# Reviewing a helical minibinder against POX18

The site on oleate-induced peroxisomal protein POX18 from Candida maltosa poses a problem of mixed chemistry. A phenylalanine and several flexible methionines lie among lysines, side-chain amides and exposed backbone. A binder has to cover the greasy groups without leaving their polar neighbours short of hydrogen bonds.

Target sequence: SVEVDGFNASPLFKELHEGLADKSKAEEAVKAVNAVIVITLKNKEGKEQSWVLDLKKAGTLAKVDGAAPKGDVQLILKDVDFVKLANNKVNGQKLFMNGKLKVKGNMMKATAIESVFKKLDPRPKL

Starting minibinder, 75 residues: SDEERKRILKAKLENGVNETMHKLKDGKISKETAIAALRSLIRIAEANGLPKLAEDMKKFLAVPIKVLEELEAEQ

Modelled complex:
Amino acid sequence: SVEVDGFNASPLFKELHEGLADKSKAEEAVKAVNAVIVITLKNKEGKEQSWVLDLKKAGTLAKVDGAAPKGDVQLILKDVDFVKLANNKVNGQKLFMNGKLKVKGNMMKATAIESVFKKLDPRPKL
Amino acid sequence: SDEERKRILKAKLENGVNETMHKLKDGKISKETAIAALRSLIRIAEANGLPKLAEDMKKFLAVPIKVLEELEAEQ
């Protein structure tokens, strides 16, 4: 399961995981992104959790048990800010410039995350 | 080989984008210096047979410039 209690991002990761179960969508995402994206979130209780979005080979999303791998890029930010980013409530580059988003690795691959959510999350944007 | 040379150059240019953006965020270079550096990296990609990288860099550059303009307008 990709859902983790205490993280507002859990429903979002559930939808993304289910969307990637569609092989055609997973292959399209791999071709478009060609990167392993590691997402590390901290919730309001201070707990950290990472997910690996493998859009280089597998076309999958998985929860990390243990130490997060490096990936091609790692995005580190608060759970609430990630939900805002995924819902297009905040610009990812603005989060980076004001210090709310830490980016390790290939920053050019990080911009793909908004496109991936837009294509794979069927939920209405409010 | 030529393919290996392009692969190595691509990695170096991507790292150049990362370094430029981190220096800008940390206040180590000005907005104008960062834009000039990013444009130079684009020109290198174009000159060395990496047109897809150059196009990706142009799209990436357009967003940071707009964000910087918004931050300056708040002052």
């Amino acid at each position: 399961s990709v859902e983790v209690d205490g993280f507002n991002a859990s429903p979002l990761f559930k939808e993304l995981h289910e969307g990637l179960a569609d092989k055609s969508k997973a292959e399209e995402a791999v071709k478009a992104v060609n990167a392993v994206i590691v997402i590390t979130l901290k919730n309001k209780e201070g707990k950290e959790q990472s997910w690996v979005l493998d859009l280089k080979k597998a076309g999958t999303l998985a929860k990390v048990d243990g130490a997060a791998p490096k990936g091609d890029v790692q995005l580190i930010l608060k759970d609430v800010d990630f939900v805002k980013l995924a819902n297009n409530k905040v610009n990812g580059q603005k989060l980076f410039m004001n210090g709310k988003l830490k980016v390790k690795g290939n920053m050019m691959k990080a911009t793909a995350i908004e496109s991936v959510f837009k294509k794979l999350d069927p939920r209405p944007k409010l | 080989s030529d393919e290996e040379r392009k692969r190595i150059l691509k990695a170096k240019l991507e790292n150049g984008v990362n370094e430029t953006m981190h220096k800008l965020k940390d206040g180590k270079i000005s907005k104008e210096t960062a834009i000039a550096a990013l444009r130079s990296l684009i020109r290198i990609a174009e000159a060395n047979g990496l047109p897809k990288l150059a196009e990706d860099m142009k799209k990436f550059l357009a967003v940071p410039i707009k964000v910087l303009e918004e931050l300056e307008a708040e002052q």

All structures and all shifts in binding described here were computed, not measured.

The starting design used two helices. Binder helix 1 lay against target F96, M97 and the stretch from V103 to M108, while helix 3 met target Q93, K94, M97, M107, M108 and T111. Every residue numbered above 90 belongs to the target. Each round altered the working design, meaning the best one found up to that point.

## 1. Positions 18, 22 and 25

Changing N to T at position 18, H to F at 22 and K to R at 25 left predicted binding about the same. On helix 1, T18 kept the hydrogen bond to the backbone of target M107 and leaned against that residue, but lost the bond to G105. F22 still covered target F96 and M107 without the histidine's bond to the V103 backbone, and R25 lay against F96 and M97 as the lysine had. Preserved packing may explain the tie. The starting design was retained.

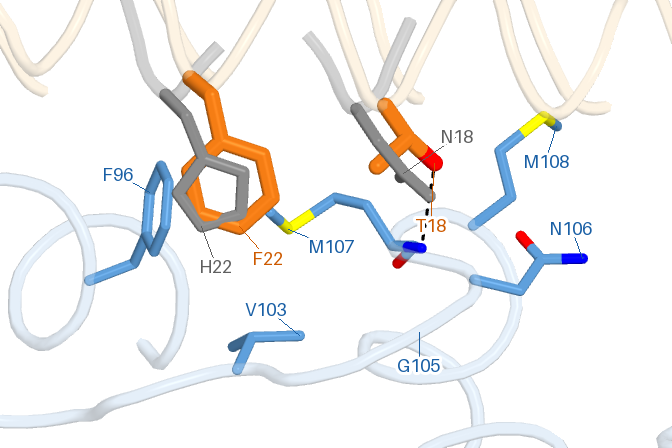
N to T at 18 and H to F at 22 near target F96, V103, G105 and M107, with old side chains gray, new ones orange and target residues blue. In every panel, a dashed line is a polar contact in that particular model; the discussion ignores those that don't recur across predictions.

## 2. Positions 57, 68 and 70

With M to Y at position 57, L to W at 68 and E to Q at 70, the design was predicted to bind worse. On helix 3, M57 had rested on target M108, while L68 and E70 had only grazed M97 and K94, respectively. The variant could not be placed reliably and was dropped. Crowding by the larger rings is one possible cause.

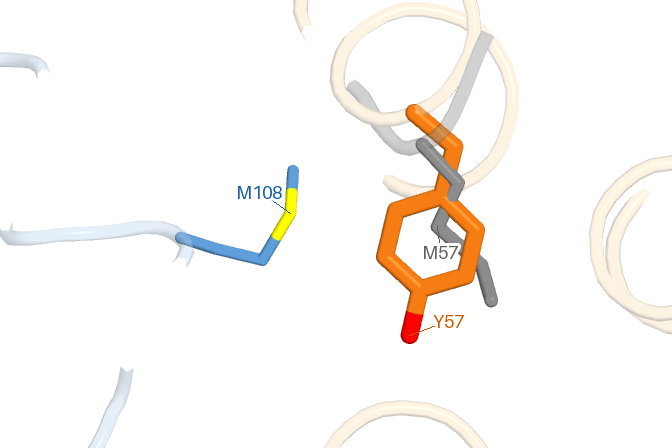
M to Y at binder position 57, beside target M108.

## 3. Positions 14, 22 and 25

E to Q at position 14, H to L at 22 and K to T at 25 made predicted binding far worse. The original residues had supplied hydrogen bonds to target N106 and the V103 backbone, and had covered F96, M97 and M107. No dependable arrangement emerged for their replacements, which were discarded. The smaller side chains at 22 and 25 may have covered F96 poorly.

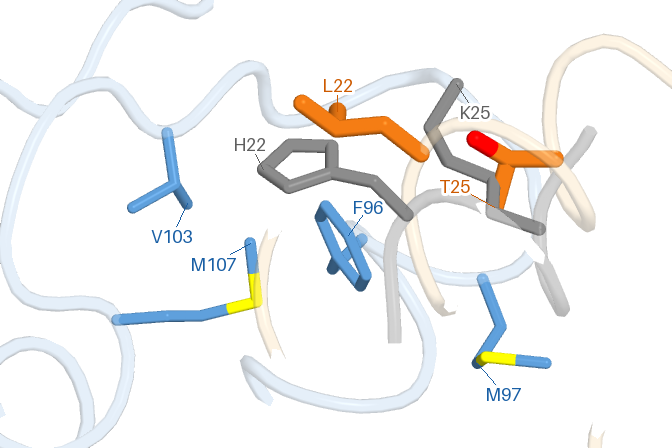
H to L at 22 and K to T at 25, with target F96, M97, V103 and M107.

## 4. Positions 25 and 63

A variant with K to L at position 25 and V to S at 63 was predicted to bind far worse and was set aside. Binder K25 had lain across target F96 and M97, and V63 against Q93. The new contacts were too uncertain to interpret. Leucine lacks lysine's reach and serine offers less nonpolar surface than valine, so either change could have contributed.

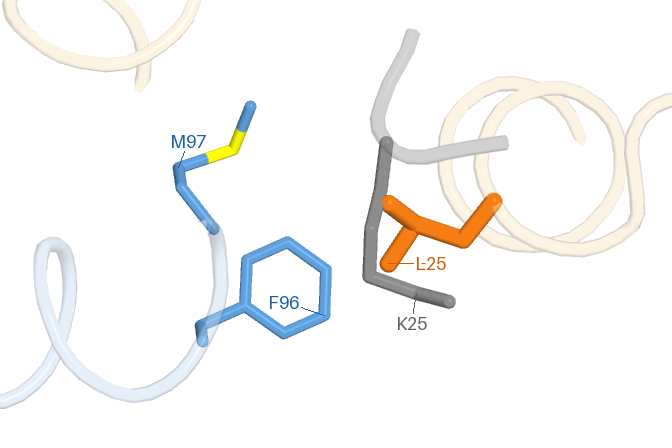
K to L at binder position 25, next to target F96 and M97.

## 5. Positions 14 and 63

After E to F at position 14 and V to Q at 63, predicted binding was worse. Phenylalanine could not have kept the glutamate's hydrogen bond to target N106, and glutamine replaced a compact contact with Q93. Without a trustworthy model of the complex, the cause remained open. Neither change was kept.

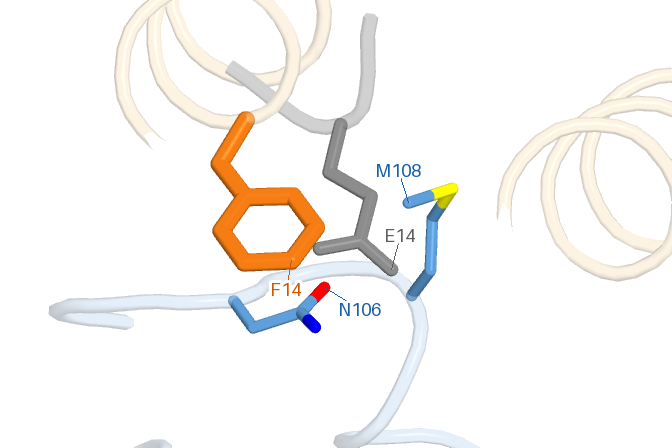
E to F at binder position 14, with target N106 and M108.

## 6. Positions 22, 25 and 64

Combining H to E at position 22, K to S at 25 and P to F at 64 gave a design predicted to bind better. Helix 1 actually lost contact: E22 only brushed target F96, and S25 reached F96 but no longer M97. On helix 3, however, proline's packing against target Q93 gave way to a hydrogen bond from the F64 backbone, and the backbone of binder F60 gained one to Q93 too. Proline lacks an amide hydrogen and distorts helices, so its removal may have let this segment settle. The variant became the working design.

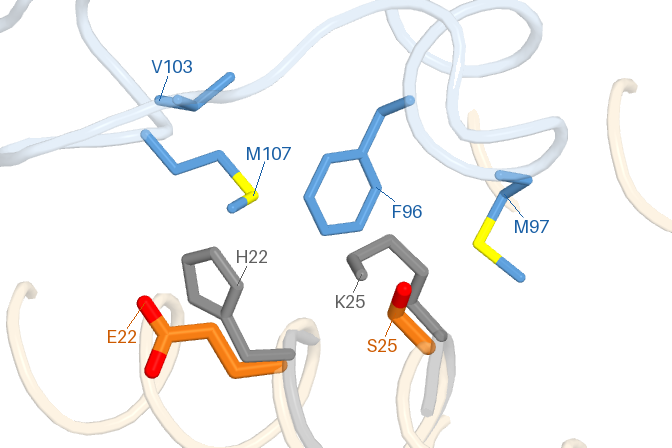
H to E at 22 and K to S at 25, facing target F96, M97, V103 and M107.

## 7. Positions 22 and 25

E to H at position 22 and S to K at 25, both reversions, were predicted to make binding far better. H22 again covered target F96 and M107, and K25 lay against F96, probably offering more hydrocarbon than serine had.

Both were carried forward. The working design now differed from the start only by P to F at 64, which isolated that change as beneficial. The other two changes in round 6 had evidently been a cost when taken together.

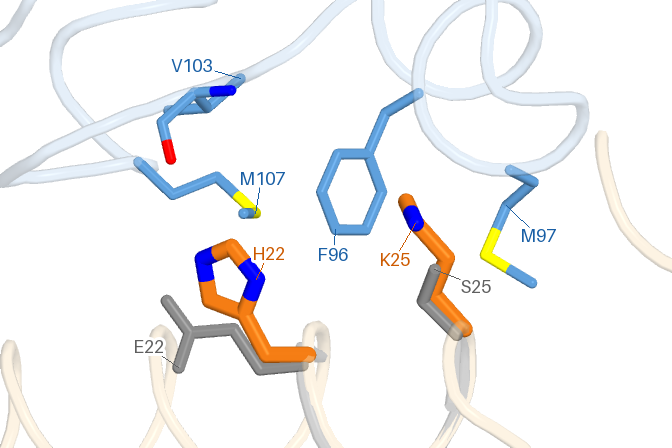
E to H at 22 and S to K at 25, beside target F96, M97, V103 and M107.

## 8. Positions 22 and 67

H to F at position 22 with V to T at 67 made little difference to predicted binding. F22 covered target F96 and M107 as histidine had, suggesting that either ring suited the spot. T67 kept valine's contacts with Q93 and K94 and added a hydrogen bond to N91, perhaps offset by the loss of a salt bridge between binder E70 and target K94. The working design stood.

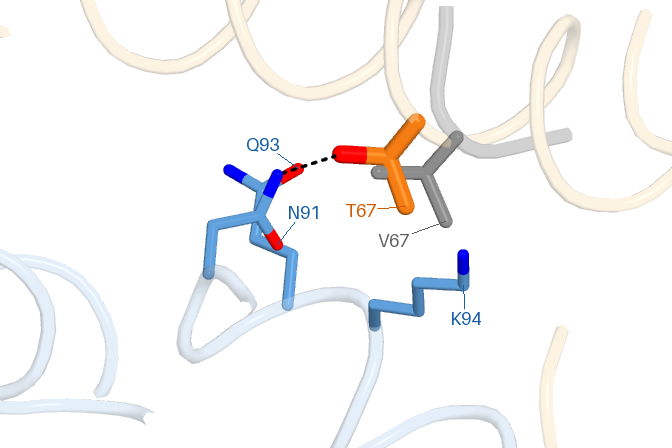
V to T at binder position 67, among target N91, Q93 and K94.

## 9. Positions 63 and 67

With V to R at position 63 and V to T at 67, the variant was predicted to bind about as well as the working design. Both residues kept their predecessors' packing. R63 also reached target T111 and formed a salt bridge with E114, while T67 hydrogen-bonded to N91 and Q93. Elsewhere, binder E14 lost its bond to N106 and F60 its packing against Q93. The new polar contacts may only have repaid those losses and the cost of shedding water. Neither change was adopted.

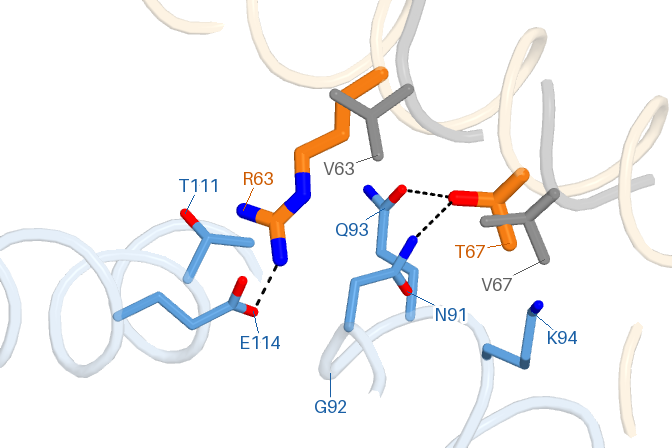
V to R at 63 and V to T at 67, with target N91, Q93, K94, T111 and E114.

## 10. Positions 56 and 67

D to W at position 56 and V to D at 67 led to far worse predicted binding. W56 lay against target M108 and K109, where aspartate had hardly reached M108. D67 bonded to N91 and still met K94, but left Q93. Binder F64 lost its backbone bond to Q93, F60 its contact with M108, and L71 its contact with K94. A partly buried charge at 67 or bulk at 56 may have displaced helix 3. The pair was rejected.

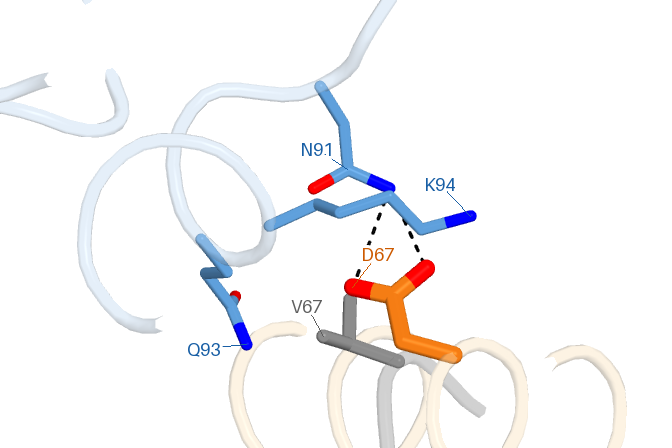
V to D at binder position 67, near target N91, Q93 and K94.

## 11. Positions 25 and 57

The design carrying K to S at position 25 and M to F at 57 was predicted to bind worse and was not kept. S25 still touched target F96 and F57 still touched M108, but binder V17 came away from M108 and H22 from M107. The result fitted a preference for a long side chain at 25, although the rigid ring at 57 could also have disturbed its neighbours.

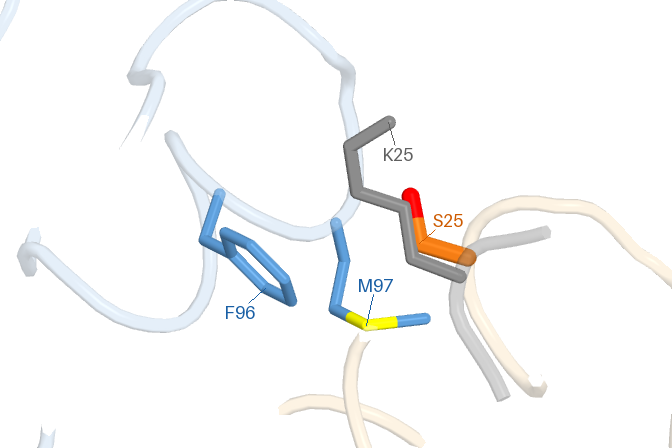
K to S at binder position 25, with target F96 and M97.

## 12. Positions 14 and 18

Under E to Y at position 14 and N to I at 18, predicted binding held roughly level. Hydrogen bonds to target N106 and the backbone of G105 and M107 were exchanged for packing, Y14 against N106 and M108, and I18 against V103 and M107. Those bonds therefore seemed replaceable when other contact took their place. The working design stayed unchanged.

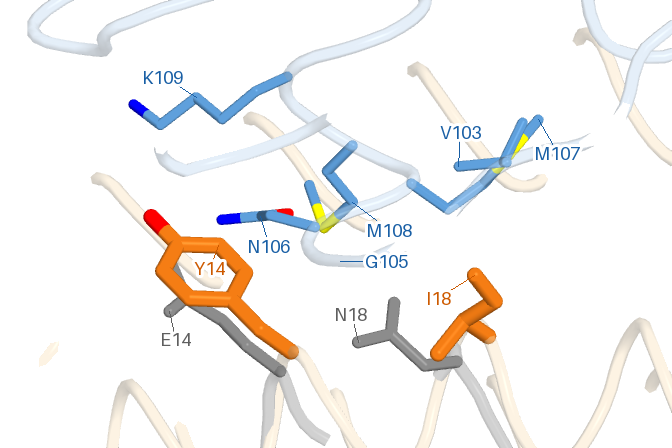
E to Y at 14 and N to I at 18, along target V103, G105, N106, M107 and M108.

## 13. Positions 12 and 63

K to E at position 12 and V to I at 63 had no clear effect on predicted binding. Neither residue at 12 made lasting contact with the target, and I63 met target Q93 as valine had, in keeping with their similar branched shapes. Neither change went forward.

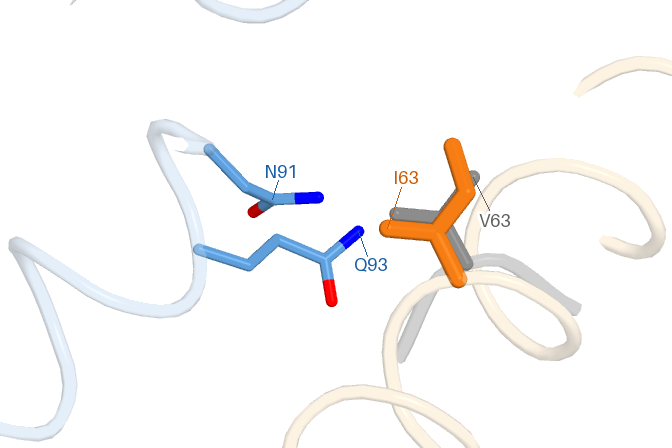
V to I at binder position 63, beside target N91 and Q93.

## 14. Positions 18 and 57

With N to T at position 18 and M to I at 57, the design was predicted to bind slightly better. T18 gave up the bond to the target G105 backbone, kept the one to M107 and added packing there. I57 took over methionine's contact with M108, and binder E14 settled against N106 and M108, although binder K10 sat near the similarly charged K109. A closer fit around the two target methionines may account for the small gain, but neither change was tested alone. Both entered the working design.

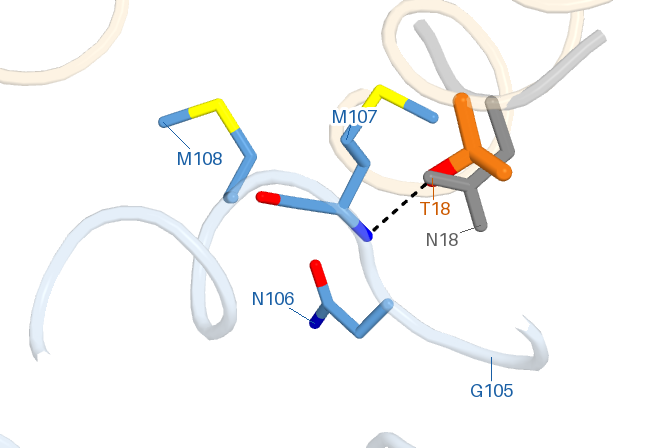
N to T at binder position 18, with target G105, N106, M107 and M108.

## 15. Positions 22, 24 and 44

H to E at position 22, L to F at 24 and I to L at 44 left predicted binding slightly worse. E22 lost the ring's contacts with target F96 and M107 and merely skimmed V103. F24 scarcely met M97, against which leucine had fitted. Position 44, on helix 2, had no consistent target contact, so thinner cover by helix 1 seemed the likelier cause. The changes were dropped.

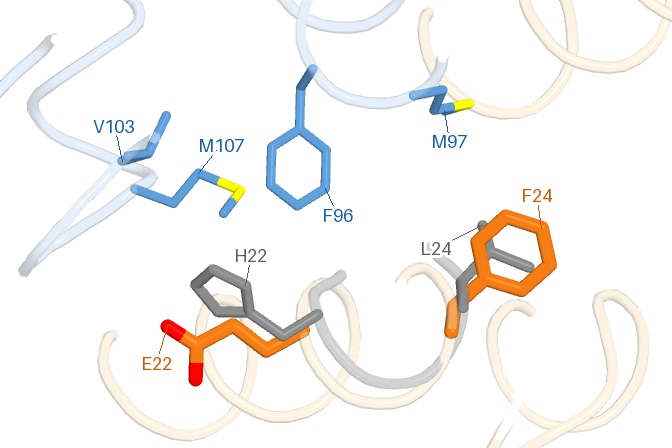
H to E at 22 and L to F at 24, near target F96, M97, V103 and M107.

## 16. Positions 24, 60 and 71

A design with L to M at position 24, F to W at 60 and L to Y at 71 was predicted to bind worse. M24 and W60 kept their predecessors' partners. Y71 stayed on target M97 and hydrogen-bonded to N98, but left K94. Binder E74 also lost its salt bridge to K94, and V67 its contact with Q93. The larger rings may have shifted helix 3, and none of the changes was retained.

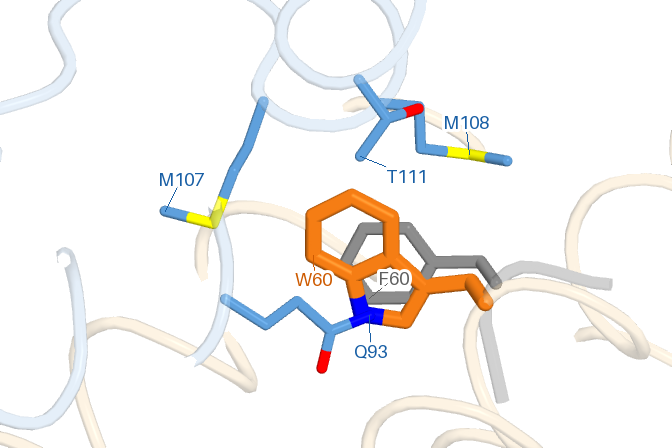
F to W at binder position 60, among target Q93, M107, M108 and T111.

## The resulting design

The best design was that of round 14, which differed from the start by N to T at 18, M to I at 57 and P to F at 64. It was predicted to bind far better than the starting design, and its interface was modelled with confidence.

Final sequence: SDEERKRILKAKLENGVTETMHKLKDGKISKETAIAALRSLIRIAEANGLPKLAEDIKKFLAVFIKVLEELEAEQ

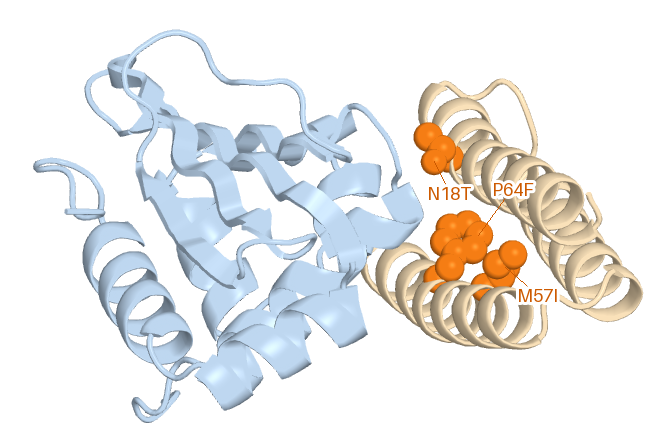
The whole final complex, with the target pale blue, the binder pale orange and the side chains that differ from the start as orange spheres.

## What POX18 wants from a binder

On helix 1, the predictions favor broad cover of target F96, M97 and M107 by binder M21, L24, a ring at 22 (H or F) and a long basic residue at 25 (K, with R tolerated once). Positions 14 and 18 appear able to use either hydrogen bonds or packing, while binder V17 and I57 provide nonpolar contact with target M108.

On helix 3, they favor replacing proline at 64 so that the backbone can bond to target Q93, with phenylalanine the only substitute tried. Binder F60 spans Q93, M107, M108 and T111. Position 63 accepts V, I or R, position 67 suits a small uncharged branched residue (V or T), and binder E70, L71 and E74 engage target K94.

The predictions lean against E or L at 22, shorter residues at 25, S or Q at 63, D at 67 and bulkier rings at 56, 57, 60, 68 or 71, although each warning rests on changes made in combination. Extra hydrogen bonds and salt bridges brought no predicted gain in variants that also gave up existing helix 3 contacts with Q93 or K94.